A nanobody against a DUF4286 domain-containing protein: seventeen rounds of side-chain swaps

The target is a DUF4286 domain-containing protein from Bacteroidota: MIIYNVTIQVDWSIHEDWLQWMNSVHIPETLNTGMFTHHRLVRLLEVEETDGPTYAVQYFTPTVFNYHQFKDNFSGYIRQKEIENWGDKMISFATVMQVVDEV

The starting binder is a nanobody of 120 residues: QVQLQESGGGLVQPGGSLRLSCAASGLEFEFYIRSWYRQAPGKERELVATTDNQFNTEQYADSVKGRFTISRDNAKNTVSLQMNSLKPEDTAVYYCNLRVGQNFRLKSYWGQGTQVTVSS

This is the structural model for those sequences.
């Protein structure tokens, strides 16, 4: 199981609109690529929030091949839509991980 | 420890050019966002240009598109801003900003700023 984790710092001025956009537009669009099976959206606790809250969205896929297909064929235009909507008020960092154990 | 040093500011005539540079030290590996911001007197700090190494994207403020170009040199660990066709409204203190991903968190580092003044 592969996790594509995106950590996102969101400016306070767009917080509620961004969260609705994430749930109603961005996450469905990302899942509709067919490369991920499901997602988890979380808010980071115990971090500095002076400039806004920090979230992570995690997309799950059974294979690294699906992740590479997503990165090569879809991630570019999805990133462009993020920039067009939010500019620098949404700033993100991606980490790809493999599940080695779970209960 | 990450440290940022800006250079290349100064006084220039309208229509002229400047090249700002920002050198970063104290980084071992780089997955980060490099940005230029500016702040004119009495105004809020605004994004000018940014480059993102993870997605190979660049973003520019509408007011500078076609005139400013952000670039980076990973070997020298620098980011630069080429500013052409400068206008009086570009007068501001320009700040380098570096964001790094570490432990699933974003850390942000700011330079001290360099003054750019465009006047006839």
């Amino acid at each position: 199981m592969i996790i594509y984790n995106v950590t996102i710092q969101v400016d306070w001025s767009i917080h509620e609109d961004w969260l609705q956009w994430m749930n109603s537009v961005h996450i469905p669009e990302t899942l509709n690529t067919g490369m991920f099976t499901h997602h988890r959206l979380v808010r980071l606790l115990e971090v500095e929030e002076t400039d806004g809250p920090t979230y992570a969205v995690q997309y799950f896929t059974p294979t690294v091949f699906n992740y590479h297909q997503f990165k090569d064929n879809f991630s570019g235009y999805i990133r462009q839509k993020e920039i067009e909507n939010w500019g620098d008020k949404m700033i993100s960092f991606a980490t790809v991980m493999q599940v080695v154990d779970e209960v | 420890q990450v440290q940022l040093q800006e250079s290349g500011g100064g006084l220039v005539q309208p229509g002229g050019s400047l090249r700002l540079s920002c050198a970063a030290s104290g980084l071992e590996f780089e997955f980060y966002i490099r940005s230029w911001y500016r702040q004119a007197p009495g105004k809020e700090r605004e994004l000018v240009a940014t480059t993102d190494n993870q997605f190979n994207t660049e973003q520019y403020a509408d007011s500078v598109k076609g005139r400013f170009t952000i670039s980076r040199d990973n070997a020298k660990n620098t980011v630069s801003l080429q500013m052409n066709s400068l206008k009086p409204e570009d007068t501001a203190v320009y700040y380098c900003n570096l964001r790094v991903g570490q432990n699933f968190r974003l850390k942000s580092y700011w330079g001290q700023g360099t003054q750019v003044t465009v006047s006839s």

Every structure and every binding effect described here is computed; nothing has been measured at the bench.

The site on the target is mostly β-strand: N5, T7 and I8 on one stretch, I91 to T95 and M97 on another. Beside the strands lie helix residues S75, R79 and I83, and loop residues V47 and D88. It is a largely greasy surface with exposed backbone and one prominent positive charge, R79.

In the starting model, the binder covers the strands with CDR3. L106 sits on I91, S92 and F93, F104 packs on T95 and M97 while its backbone hydrogen-bonds to T7, R99 lies against I91, and R105 against V47. CDR2 reaches toward the helices: D52 forms a salt bridge with R79, F55 packs on R79, T57 and Q59 touch I83, and the side chain of Q54 packs on F93 and hydrogen-bonds to the backbone of A94. From the framework, Y37 and L47 meet D88. This design is the first current lead.

1. The first round pairs Q54N in CDR2 with R99S in CDR3. The swaps are predicted to leave the binder's hold on the target looser, so the current lead stands. Q54 had its hydrogen bond to the A94 backbone and its packing on F93, and R99 had I91; the model places neither new side chain reliably. Both replacements are shorter, which probably costs reach, but the pair cannot say which one matters more.

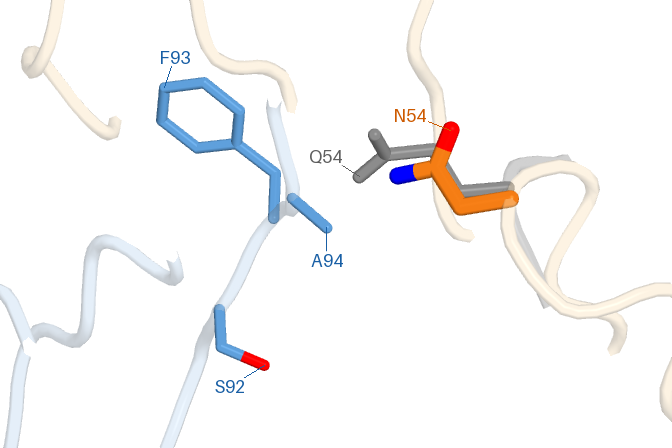
Close-up of Q54N, with the old side chain in gray, the new one in orange and the target's S92, F93 and A94 in blue. Dashes in these pictures mark polar contacts in a single prediction; the text counts only contacts that most of the models share.

2. Next comes I33V/R99Y, one swap in CDR1 and one in CDR3. Predicted affinity for the target is reduced, and the lead is unchanged. I33 only grazes I91 and S92, whereas R99 packs on I91. Neither new side chain has a dependable position, so the contacts don't explain the result or divide the blame.

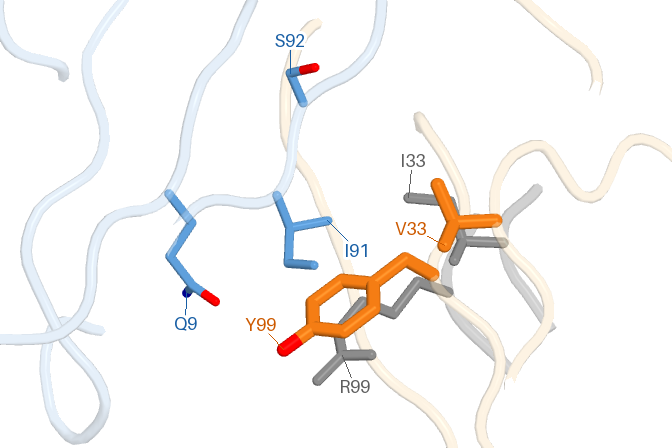
Close-up of R99Y and I33V, with the target's Q9, I91 and S92.

3. Q54L is made alone in CDR2. Modeling suggests that the binder loses affinity for the target, and the lead holds. Leucine is close to glutamine in size but cannot hydrogen-bond, so the bond to the A94 backbone must go. That loss is the likely reason, although the pose of L54 itself is uncertain.

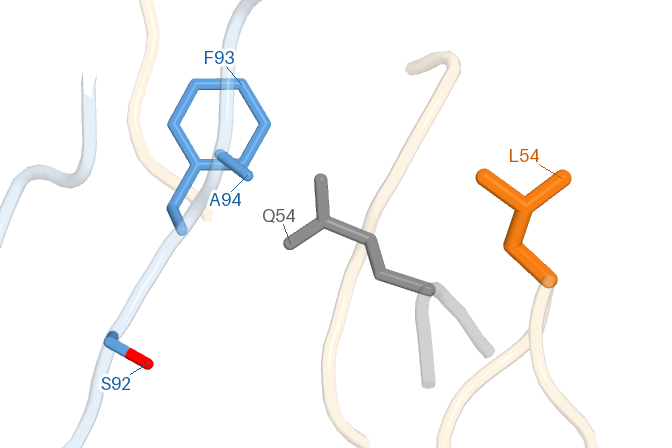
Close-up of Q54L, laid onto the earlier design's pose, with the target's S92, F93 and A94.

4. I33A in CDR1 is joined to L106I in CDR3. For this binder, the pair is predicted to help binding by a large margin, and both swaps carry forward into a new current lead. I106 keeps the I91, S92 and F93 contacts of L106 and adds T7. A33 makes no steady contact, but its neighbor Y32 now packs on S92 and hydrogen-bonds to the S92 backbone. Trimming position 33 may give Y32 room to settle, though the gain belongs to the pair.

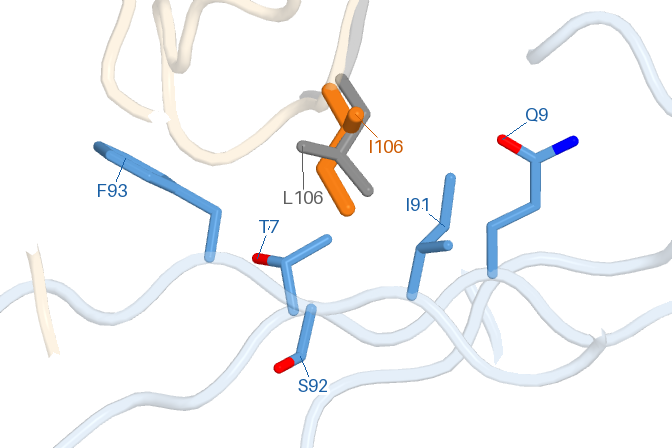
Close-up of L106I, with the target's T7, Q9, I91, S92 and F93.

5. F55L in CDR2 comes with I106L, which returns position 106 to its starting residue. The predicted hold on the target is much looser, and the lead stays. F55 had packed on R79, and I106 on T7, I91, S92 and F93; neither leucine is placed with confidence. Losing the aromatic ring beside R79 may hurt, but the two swaps are not separated.

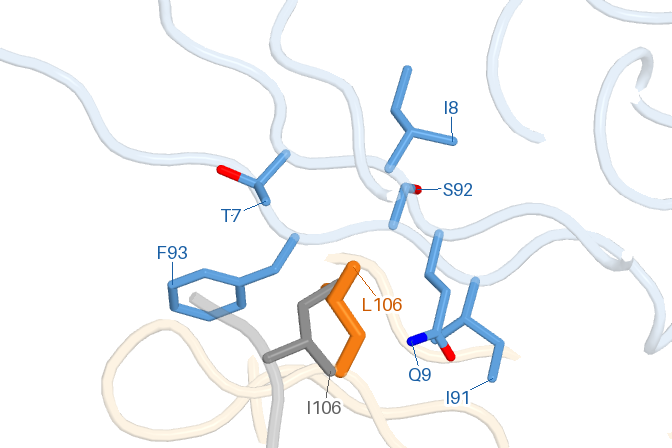
Close-up of I106L, with the target's T7, I8, Q9, I91, S92 and F93.

6. F104L is a single swap in CDR3. Predicted affinity for the target is improved, plainly rather than dramatically, and L104 joins the current lead. The listed contacts are the same before and after: packing on T95 and M97, and a hydrogen bond from the residue's own backbone to T7. They don't explain the gain, but they do show that an aromatic ring isn't needed here.

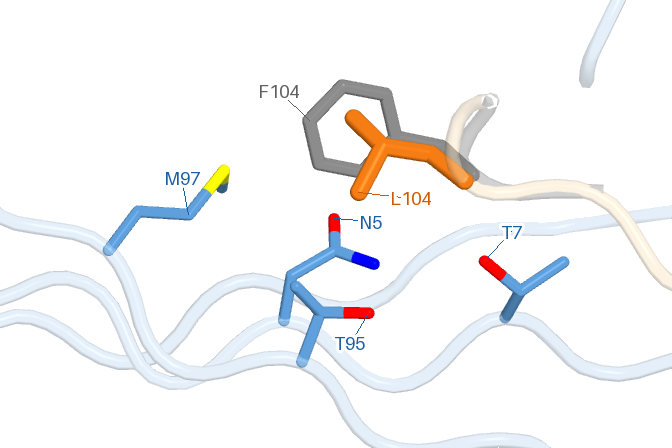
Close-up of F104L, with the target's N5, T7, T95 and M97.

7. F31H in CDR1 is combined with R99K in CDR3. Modeling suggests that the binder loses much of its affinity for the target, and the lead is kept. F31 had no steady contact to lose, while R99 packed on I91. Both new side chains are poorly resolved in the model, so the cause stays open, even though K99 preserves the positive charge.

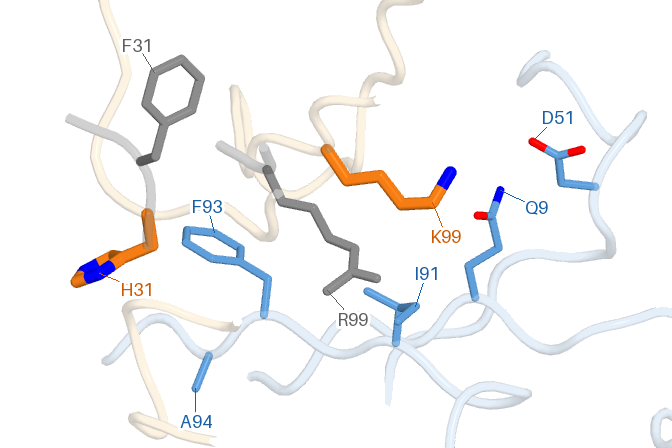
Close-up of R99K and F31H, with the target's Q9, D51, I91, F93 and A94.

8. F31H returns, this time with F55W in CDR2. For this binder, the combination is predicted to hinder binding, and the lead remains. The new side chains do find partners: H31 packs on F93, and W55 on R79 and A94. Meanwhile Y32 and Q54 both lose their hydrogen bonds to the S92 backbone, and Y32 comes off F93. Those lost polar contacts may outweigh the added packing.

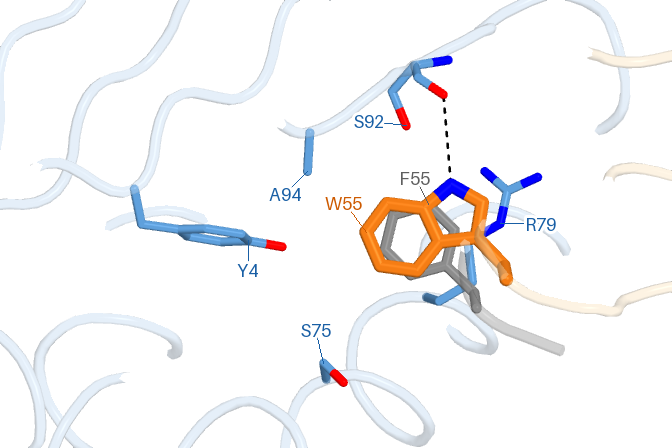
Close-up of F55W, with the target's Y4, S75, R79, S92 and A94.

9. G101L puts a bulky side chain into CDR3. The binder's hold is predicted to be much looser, and the lead is untouched. G101 merely brushes F93, and L101 has no trustworthy pose. Glycine allows backbone shapes that other residues resist, so the loop may not tolerate the replacement.

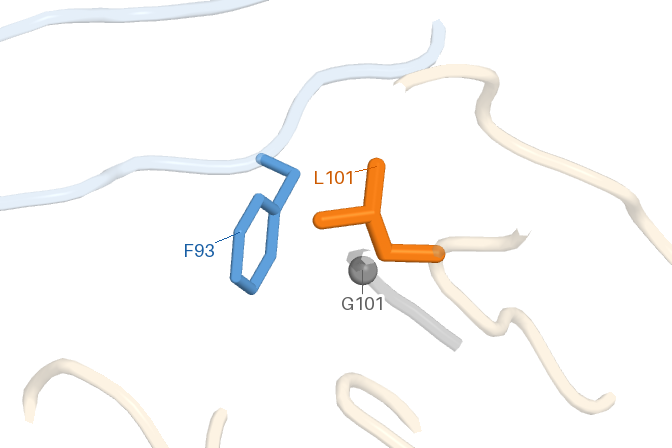
Close-up of G101L, with the target's F93.

10. F55W and G101L are now made together. Predicted affinity for the target is strongly reduced, and the lead stays put. On paper the contacts look rich: W55 packs on S75, R79 and A94, L101 on T7 and F93, and D52 forms a salt bridge with R79. Against that, Y32 and Q54 lose their hydrogen bonds to the S92 backbone, and L104 leaves M97. The extra bulk may be displacing its neighbors.

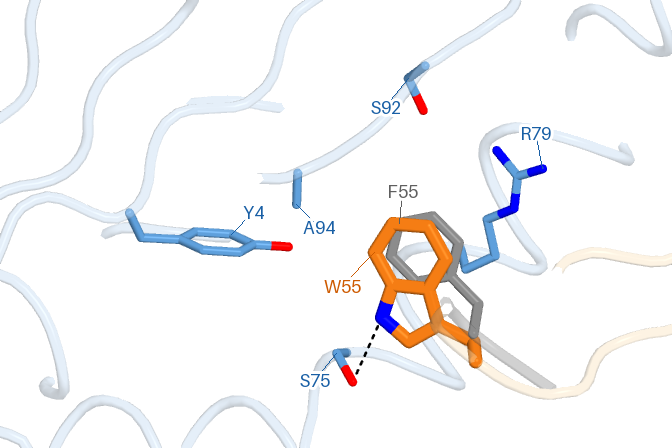
Close-up of F55W, with the target's Y4, S75, R79, S92 and A94.

11. F55W appears again, beside Y32F in CDR1. Modeling suggests that the binder gains affinity for the target, and both swaps enter the current lead. F32 gives up the hydrogen bond to the S92 backbone but packs on I91 as well as S92 and F93. W55 keeps R79 and adds S75 and S92. More aromatic surface on both sides plausibly repays the lost bond, though neither swap is tested alone.

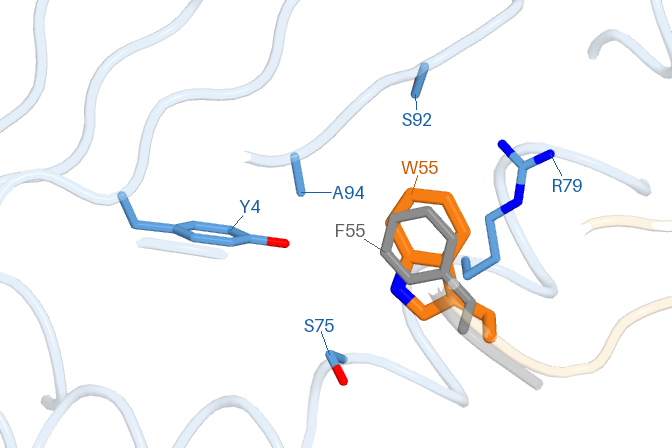
Close-up of F55W, with the target's Y4, S75, R79, S92 and A94.

12. F32Y restores the earlier CDR1 residue, and R105V changes CDR3. For this binder, the pair is predicted to hinder binding, so F32 and R105 stay. Y32 recovers its hydrogen bond to the S92 backbone but drops I91. V105 leaves V47 and only skims T7 and L44, and W55 loses S92. The shorter valine probably reaches less far, but the round doesn't isolate it.

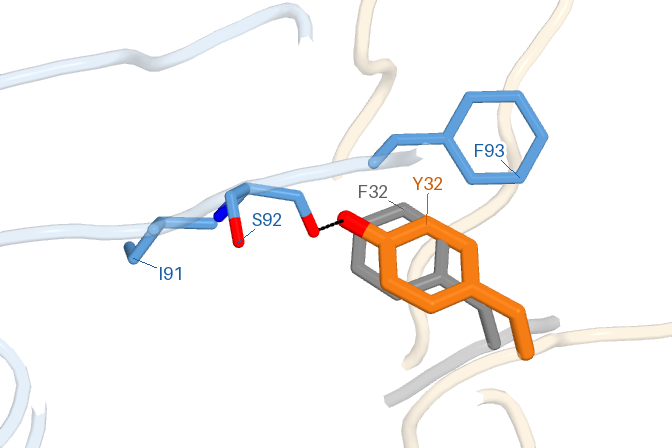
Close-up of F32Y, with the target's I91, S92 and F93.

13. Q54Y is made alone. The predicted hold on the target is much looser, and the lead stands. In this lead Q54 hydrogen-bonds to the backbone of both S92 and A94; Y54 keeps only the packing on F93. W55 picks up hydrogen bonds to S92 but leaves S75, and I106 leaves S92. Tyrosine is polar too, so its larger size is the likelier problem.

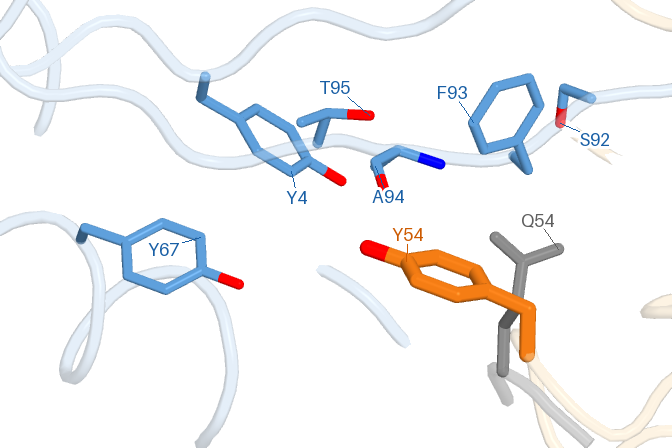
Close-up of Q54Y, with the target's Y4, Y67, S92, F93, A94 and T95.

14. R99K and G101L come together in CDR3. Predicted affinity for the target falls sharply, and the lead is retained. K99 still packs on I91, L101 packs on F93, and D52 gains its salt bridge with R79. But L104 loses both its backbone hydrogen bond to T7 and its packing on T95, and W55 loses S92. The loop has probably shifted at L104's expense.

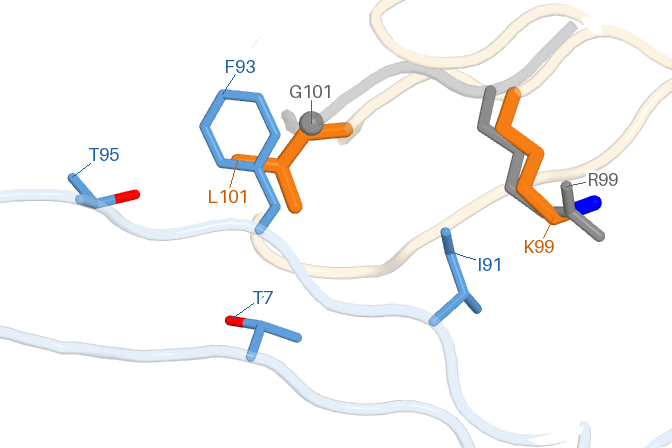
Close-up of G101L and R99K, with the target's T7, I91, F93 and T95.

15. G101L is repeated alone on the present lead. Modeling suggests that the binder loses a great deal of affinity for the target, and the lead is unchanged. L101 packs on F93 and D52 bridges to R79, while only W55's contact with S92 disappears. The contacts alone would not foretell so large a drop; strain in the loop is a possible cause.

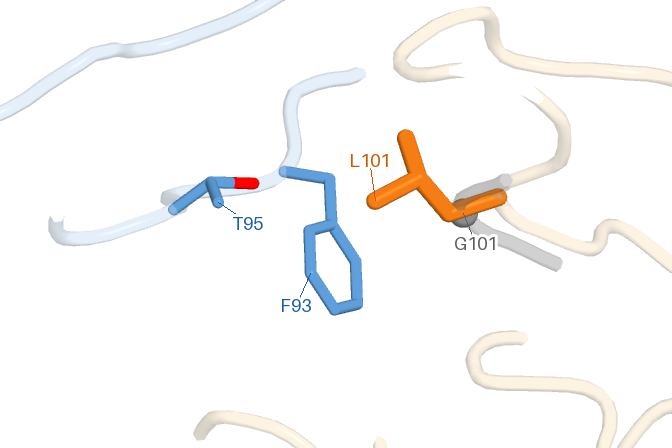
Close-up of G101L, with the target's F93 and T95.

16. D52T in CDR2 is paired with S108H in CDR3. For this binder, the pair is predicted to hinder binding severely, and the lead is kept. D52 sits close to R79 and S92 without a firm contact, and S108 has no steady contact. Neither replacement is confidently placed. Removing a negative charge near R79 is a plausible cost, but S108H may share the blame.

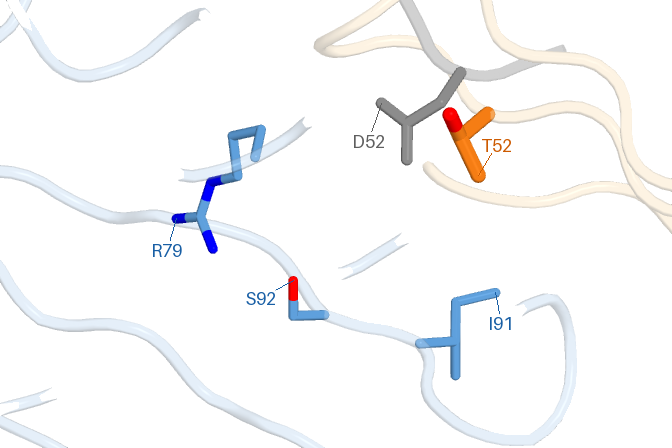
Close-up of D52T, with the target's R79, I91 and S92.

17. G101L is joined by R105V. The predicted hold on the target is looser, and the lead stays as it was. V105 does keep V47 here, and L101 packs on T7 and F93, with D52 bridging to R79. L104, however, loses T95 and M97, and W55 loses S92. As before, leucine at 101 seems to gain contacts while disturbing its neighbors.

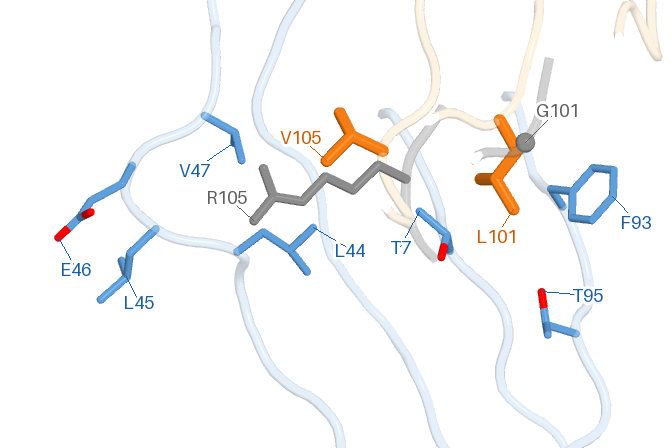
Close-up of R105V and G101L, with the target's T7, L44, L45, E46, V47, F93 and T95.

The best design overall is therefore the lead from round 11, carrying Y32F, I33A, F55W, F104L and L106I. It is predicted to bind far better than the start, and its modeled interface is confident. Its sequence is: QVQLQESGGGLVQPGGSLRLSCAASGLEFEFFARSWYRQAPGKERELVATTDNQWNTEQYADSVKGRFTISRDNAKNTVSLQMNSLKPEDTAVYYCNLRVGQNLRIKSYWGQGTQVTVSS

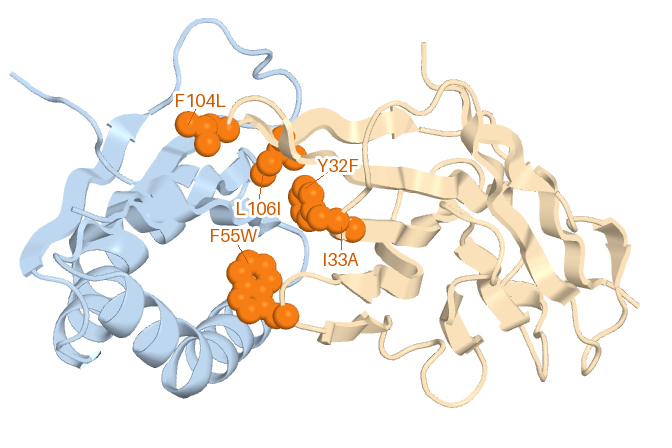
The whole final complex, with the target in pale blue, the binder in pale orange and the side chains that differ from the start as orange spheres.

What this target wants, as far as the predictions go, is a greasy CDR3 laid over its strands and a CDR2 that is both polar and aromatic. At 106 they favor isoleucine against T7, I8, I91, S92 and F93, though it was never tested alone. At 104 they favor leucine over phenylalanine, the clearest single gain. Position 54 needs glutamine, long enough and polar enough to hydrogen-bond to the strand backbone; leucine and tyrosine each fail alone, and asparagine fails in a pair. Position 55 suits a large aromatic beside R79 and S75, but tryptophan is favored only alongside F32, and the two remain unseparated. A small alanine at 33 is favored on similar, paired evidence.

The firmest warning is to leave G101 alone: leucine there is disfavored in every setting, even where it adds contacts. Keeping D52 near R79, R99 on I91 and R105 on V47 is also favored, more tentatively, because their replacements were only ever tried in combination.